# Editing a minibinder against a GntR C-terminal domain-containing protein

The target is a GntR C-terminal domain-containing protein from Enterobacteriaceae.

Target sequence: MGKRQLDEINRIRYELELMAVALAVENLTPQDLAELQELLEKLQQAQEKGDMEQIINVNRLFRLAIYHRSNMPILCEMIEQLWVRMGPGLHYLYEAINPAELREHIENYHLLLAALKAKDKEGCRYCLAEIMQQNIAILYQQYNR

Starting binder: MEEEIRAIVQRLLGADEAEAKRLARKFMERNPGADPKEIARILRRLVAGGPNEAEAEATYLAFVGFRQVWAE

Structure prediction before any mutation:
């Protein structure tokens, strides 16, 4: 995948995923938040084991669990299609991420969960934007050759 | 700078947004060159590493206070 194509995909993802989190925060139930907490614990355990397959899987489940609560199924389908197009790039992300970056990535999810519990729409947008900016920066390292 | 932020979090146990904004403003006045991204990084570490829900809430409240100050 070329850098221009990656840039276009990520610019679209940015708009769609920020829309989804802002809508979802209004609809998350206490049960949804408990499930997100459990997923975050699984992500942390996968990090401790160095289990990259589990990190990729749990990260996807965490993000989708939020976006599904936007109650906009077409939006969620568009996001998933963009993730499919990112597929090799997303594996590169988690293979290239170093331990400090992975720790920061997971820390960003802790802050996002705190924002979701607080029903802080703008905080949710901020936290997710930071997560995506970090991921994009790591993805672009593959073009430094 | 992390020590000051930890102290703010401890003072925000059980506090409200007004107190969080007040402490964040005082911090920015004492540290006018502090990078908002570095402050946010410290708060993310504290919320992730916090031993309990009350500290996580206070850490997030500090984050809200700083965001309000930065928005001015």
């Amino acid at each position: 995948m070329g850098k221009r194509q990656l840039d276009e995909i990520n610019r679209i993802r940015y708009e769609l995923e920020l829309m989804a989190v802002a809508l979802a925060v209004e609809n998350l139930t206490p049960q949804d938040l408990a499930e997100l907490q459990e997923l975050l614990e699984k992500l942390q355990q996968a990090q401790e084991k160095g289990d990259m397959e589990q990190i990729i899987n749990v990260n996807r489940l965490f993000r989708l669990a939020i976006y599904h609560r936007s109650n906009m199924p077409i939006l969620c389908e568009m996001i998933e299609q963009l993730w499919v197009r990112m597929g090799p790039g997303l594996h590169y992300l988690y293979e290239a991420i170093n331990p400090a970056e992975l720790r920061e990535h997971i820390e960003n999810y802790h802050l996002l969960l705190a924002a979701l519990k607080a029903k802080d729409k703008e905080g949710c947008r901020y936290c997710l934007a930071e997560i995506m900016q970090q991921n994009i920066a790591i993805l672009y390292q593959q073009y430094n050759r | 700078m992390e020590e000051e932020i930890r102290a703010i979090v401890q003072r925000l146990l059980g506090a409200d947004e007004a107190e969080a904004k007040r402490l964040a403003r005082k911090f920015m006045e004492r540290n006018p060159g502090a990078d908002p991204k570095e402050i946010a990084r410290i708060l993310r570490r504290l919320v992730a590493g916090g031993p309990n829900e009350a500290e996580a809430e206070a850490t997030y409240l500090a984050f809200v206070g700083f965001r309000q100050v930065w928005a001015e």

All structures and binding outcomes described here are computed predictions, not measurements.

## Where helices 3 and 4 meet the target

The first trial, Y60V, comes out far behind the reference in the prediction. The reference is the best design so far, here the starting binder. Its Tyr60, on helix 4, lies against target Leu111, Ala114, Ala115, Ala118 and Asp120, and hydrogen bonds to that aspartate. Valine has neither the reach nor the hydroxyl, which may be why the variant cannot be placed reliably on the target.

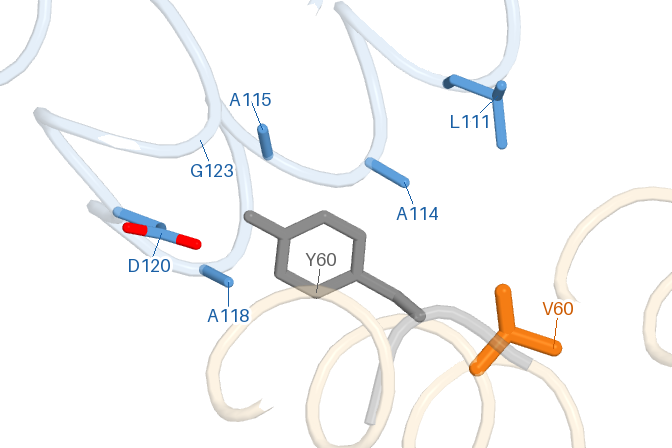
Y60V near target Leu111, Ala114, Ala115, Ala118 and Asp120, with the old side chain gray, the new one orange and target residues blue. Only one of the repeated predictions is pictured each time, with dashes for its possible hydrogen bonds; the discussion ignores those that don't recur across predictions.

R67M, further along helix 4, also lands far behind. Binder Arg67 forms a salt bridge with target Asp120, whereas the methionine variant has no dependable docked position. Methionine is long and flexible but neutral, so the missing charge is a likely cause.

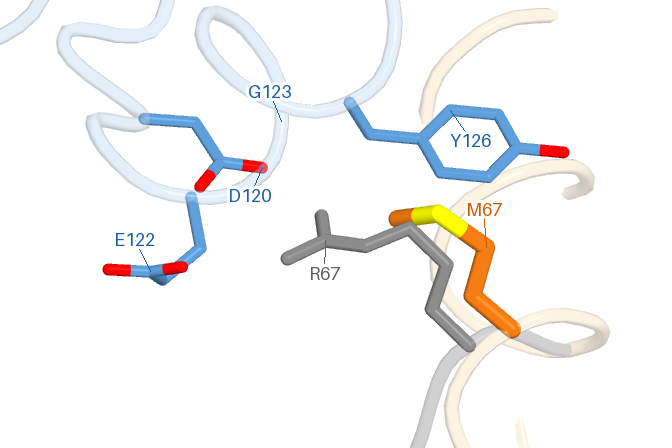
R67M beside target Asp120, Glu122, Gly123 and Tyr126.

On helix 3, R44M+R45L falls far behind the reference. Binder Arg44 rests against target Glu107, Asn108 and Leu111 and hydrogen bonds to Asn108, while its neighbour Arg45 contacts target Glu107. With both replaced by nonpolar residues, the docking becomes uncertain. This trial alone cannot divide the blame.

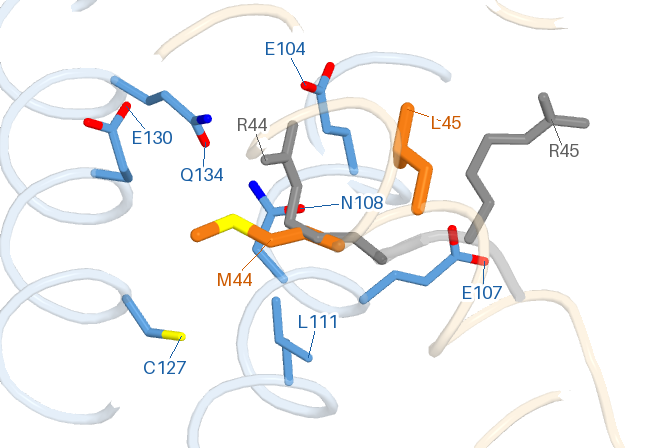
R44M+R45L with target Glu104, Glu107, Asn108 and Leu111.

The prediction puts F63L behind. On binder helix 4, Phe63 touches target Leu111 and Tyr126, but leucine keeps only Leu111. A smaller hydrophobic side chain seems unable to span the same surface as the ring.

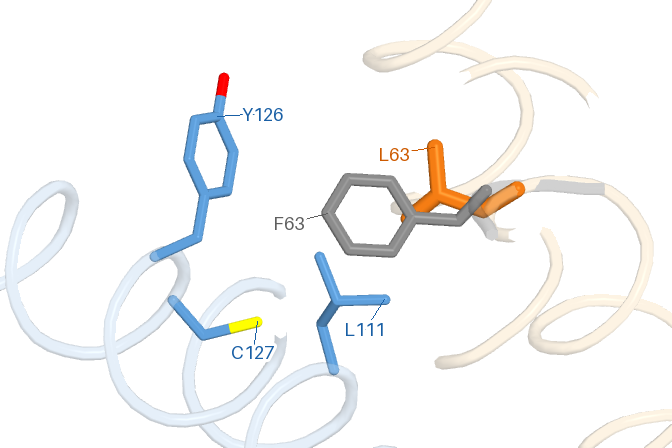
F63L among target Leu111, Tyr126 and Cys127.

R44H comes out far behind. Arginine's contacts with target Glu107, Asn108 and Leu111 give way to a complex too uncertain to interpret. Histidine is shorter, stiffer and mostly neutral, and probably a poor match for a site that accommodates an extended side chain.

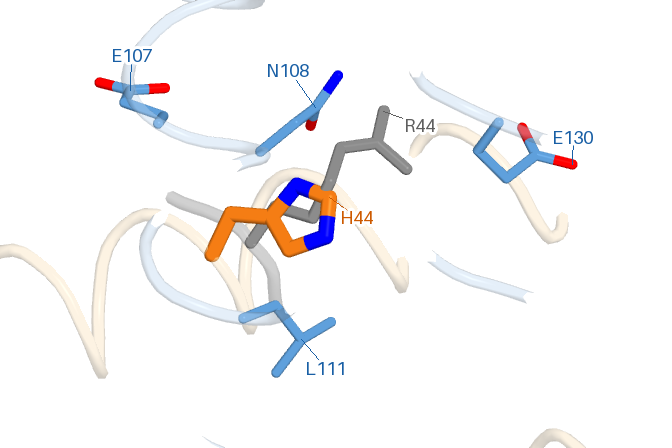
R44H near target Glu107, Asn108, Leu111 and Glu130.

With Y60K, the design again drops far behind. The tyrosine's contacts are gone, and no trustworthy arrangement replaces them. Lysine could in principle pair with target Asp120, but the adjoining leucine and alanines are nonpolar and presumably suit a ring better than a charge.

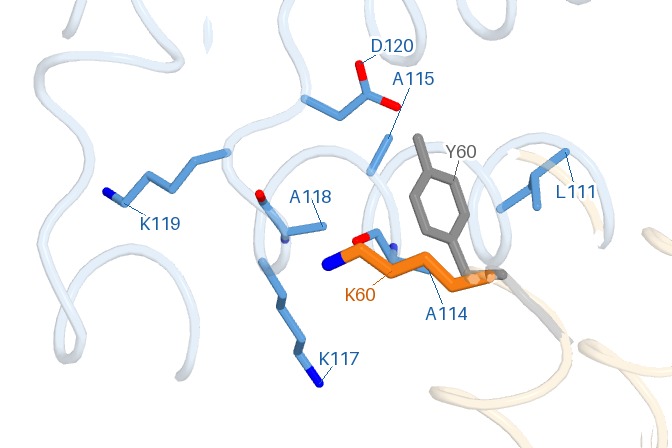
Y60K laid onto the earlier design's pose, near target Leu111, Ala114, Ala115, Ala118 and Asp120.

R45L alone finishes behind the reference. Leucine only grazes target Glu107, which the arginine lay against, and it offers no charge to complement that acid. The setback is smaller than for R44M+R45L, suggesting that R44M added to the harm there.

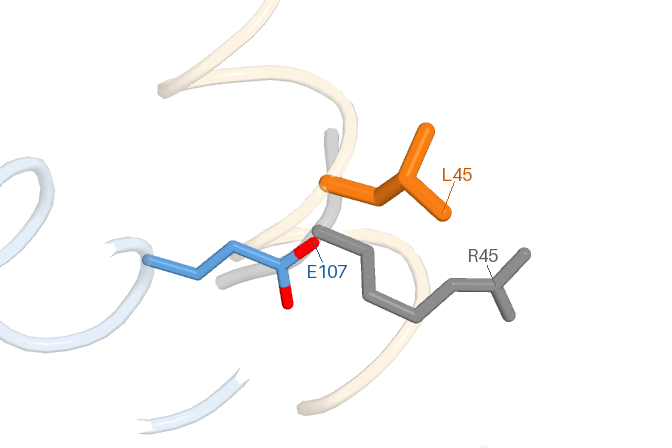
R45L next to target Glu107.

Y60W ends up far behind in the prediction. Tryptophan still meets target Leu111, Ala114, Ala115 and Asp120 and newly reaches Gly123 and Cys127, but it gives up Ala118 and the hydrogen bond to Asp120. Taken with valine and lysine, this suggests that the site favors tyrosine's particular shape and hydroxyl over sheer size.

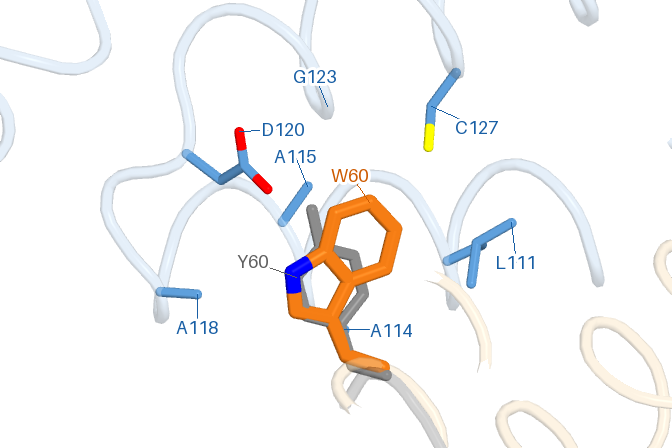
Y60W among target Leu111, Ala114, Ala115, Ala118, Asp120, Gly123 and Cys127.

A48N, on helix 3, comes out behind. Binder Ala48 nestles against target Glu107 and His110. Asparagine adds a hydrogen bond to His110 but loses Glu107, and the new bond may not repay the cost of stripping water from an amide. The starting binder remains the reference.

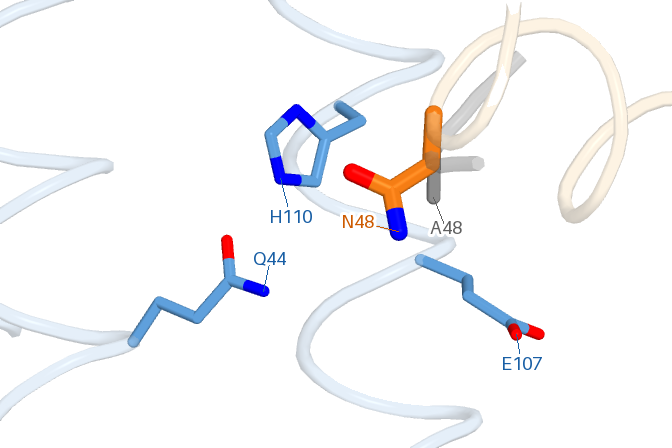
A48N with target Gln44, Glu107 and His110.

## Position 56 on binder helix 4

A56E comes out ahead in the prediction. Binder Ala56 has no consistent contact with the target, while glutamate forms a salt bridge with target Lys117. Its length and negative charge appear to extend the interface to a partner that alanine cannot engage. The edit is carried into the new reference.

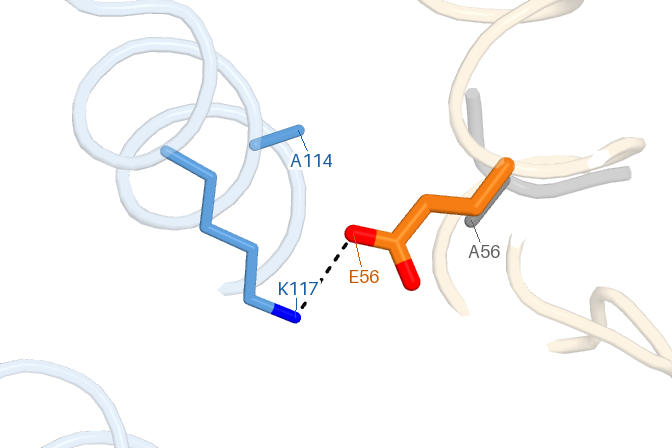
A56E near target Ala114 and Lys117.

E56N falls behind that reference. The shorter, neutral asparagine loses the salt bridge and makes no lasting target contact. Binder Glu53 pairs with target Lys117 instead, apparently without making up the difference, so the binder keeps Glu56.

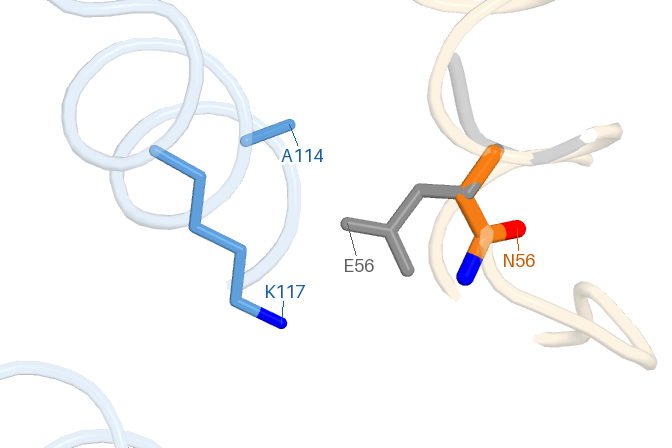
E56N near target Ala114 and Lys117.

## Around target Leu111

The prediction places R44N+F63E far behind. In the current reference, binder Arg44 adds a salt bridge with target Glu104 to its earlier contacts, and binder Phe63 touches target Leu111, Tyr126 and Cys127. The variant has no reliable placement. Shortening the arginine and putting a charge against a hydrophobic patch could each hurt, but neither edit is tested alone.

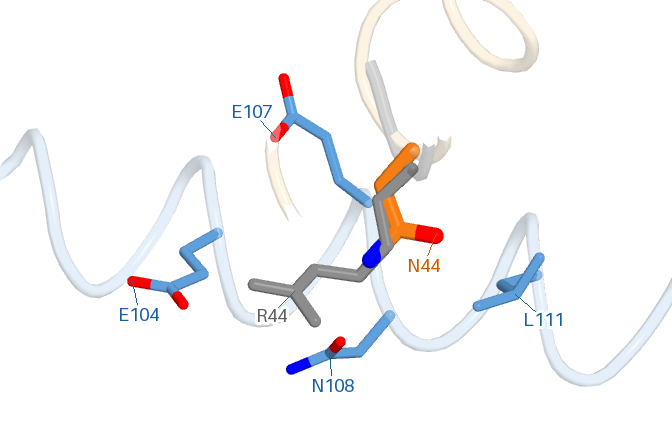
R44N laid onto the earlier design's pose, with target Glu104, Glu107, Asn108 and Leu111.

R44I comes out behind the reference. Isoleucine preserves contact with target Glu107 and Leu111, but loses the salt bridge to Glu104 and all contact with Asn108. It seems to stand in for arginine's hydrocarbon stem while leaving the work of the charged tip undone. The binder retains Arg44.

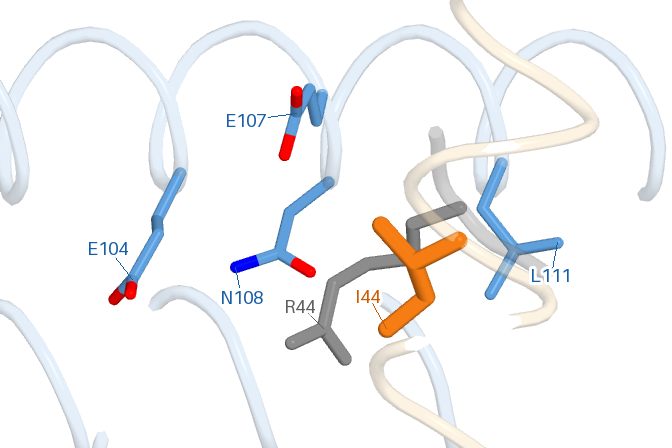
R44I with target Glu104, Glu107, Asn108 and Leu111.

## Binder helix 3 and the adjoining loop

G50A moves ahead in the prediction and joins the reference. Neither glycine nor alanine at this loop position touches the target consistently, so contacts do not explain the result. Alanine restricts the backbone more than glycine and might steady the link between helices 3 and 4, though that is conjecture.

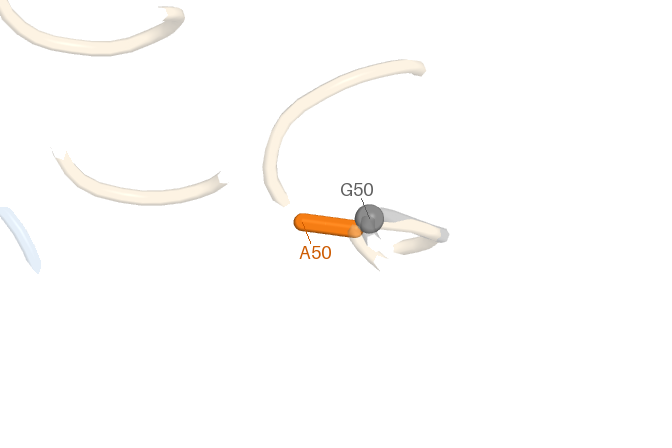
G50A, with no target residue close enough to be drawn.

A40V+R45H comes out ahead, and both edits carry forward. On binder helix 3, Val40 reaches target Tyr126, where alanine had no regular partner. Binder His45 stays against target Glu107, as arginine did, and adds a hydrogen bond to it. Binder Phe63 also regains a contact with target Cys127 that the preceding reference lacked. Added hydrophobic contact and the hydrogen bond may both help, but their contributions cannot be separated.

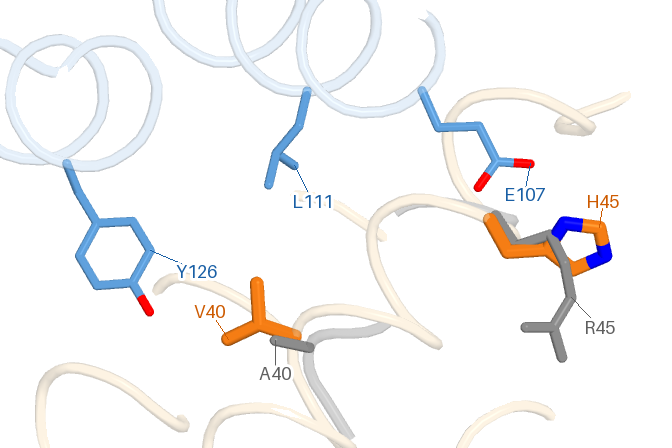
A40V+R45H with target Glu107, Leu111 and Tyr126.

## Around target Asp120 and Asn108

R67S leaves the design far behind in the prediction. Serine hydrogen bonds to target Asp120 in place of arginine's salt bridge. Elsewhere, binder Arg44 recovers a hydrogen bond to target Asn108 that the reference lacks, and binder His45 no longer leans against target Glu107. As with R67M, a neutral residue appears to be a poor substitute for the charge.

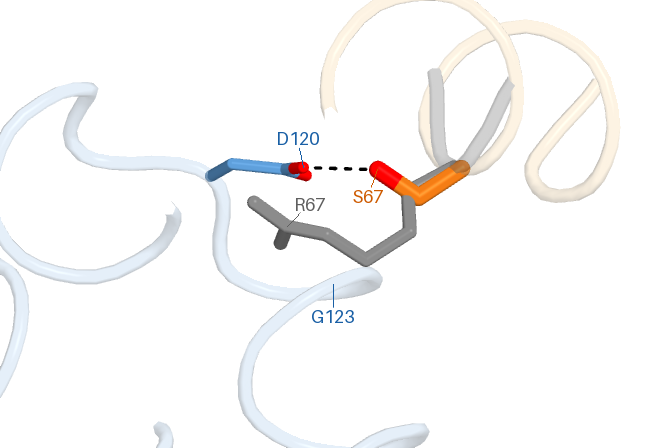
R67S near target Asp120 and Gly123, with the old binder laid onto the new pose.

R44L+Y60W comes out far behind the reference. The edits replace the arginine lying along target Glu107, Asn108 and Leu111 and the tyrosine bonded to target Asp120, and the resulting complex is too uncertain to assign contacts. Y60W was already a large setback alone, while the share due to R44L is unknown. Neither edit is kept.

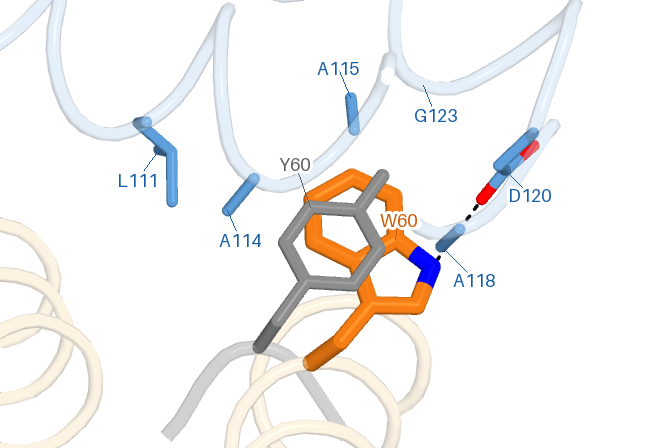
Y60W near target Leu111, Ala114, Ala115, Ala118 and Asp120.

## The whole interface

The best design overall carries A40V+R45H+G50A+A56E. It comes out far ahead of the starting binder in the prediction, and its interface is modelled with confidence.

Final binder: MEEEIRAIVQRLLGADEAEAKRLARKFMERNPGADPKEIVRILRHLVAGAPNEAEEEATYLAFVGFRQVWAE

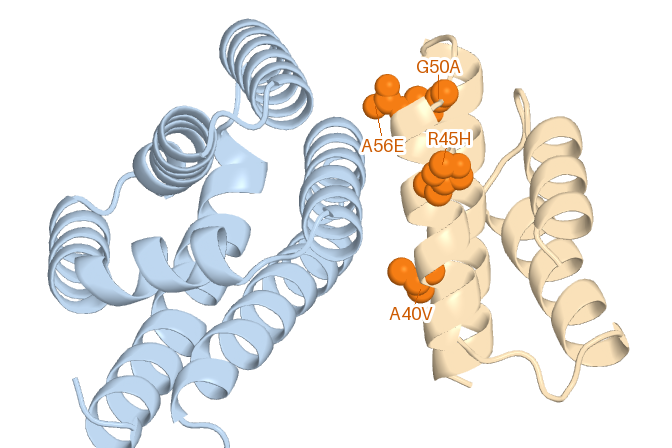
The final complex, with the target pale blue, the binder pale orange and the side chains of A40V+R45H+G50A+A56E as orange spheres.

The predictions favor a binder that covers the nonpolar surface around target Leu111 with well-fitted side chains. On binder helix 4, that means tyrosine at 60, lying over the target's alanines and bonding to Asp120, and phenylalanine at 63, reaching target Tyr126 and Cys127. On helix 3, binder Val40 meets target Tyr126, the unedited binder Val47 meets target His110 and Leu111, and a small alanine suits position 48.

Around this patch, they favor complementary polar groups: arginine at 67 for target Asp120, glutamate at 56 for target Lys117, and a long arginine at 44 alongside target Glu107 and Asn108. Histidine at 45, tested only with A40V, offers a hydrogen bond to target Glu107. Alanine is preferred to glycine at loop position 50.

The predictions argue against neutralizing positions 56 or 67, replacing binder Arg44 or Tyr60, trading the ring at 63 for leucine, or putting leucine at 45 or asparagine at 48. A new contact is not enough by itself, as Y60W and A48N each gain an interaction, give up an existing one and come out behind.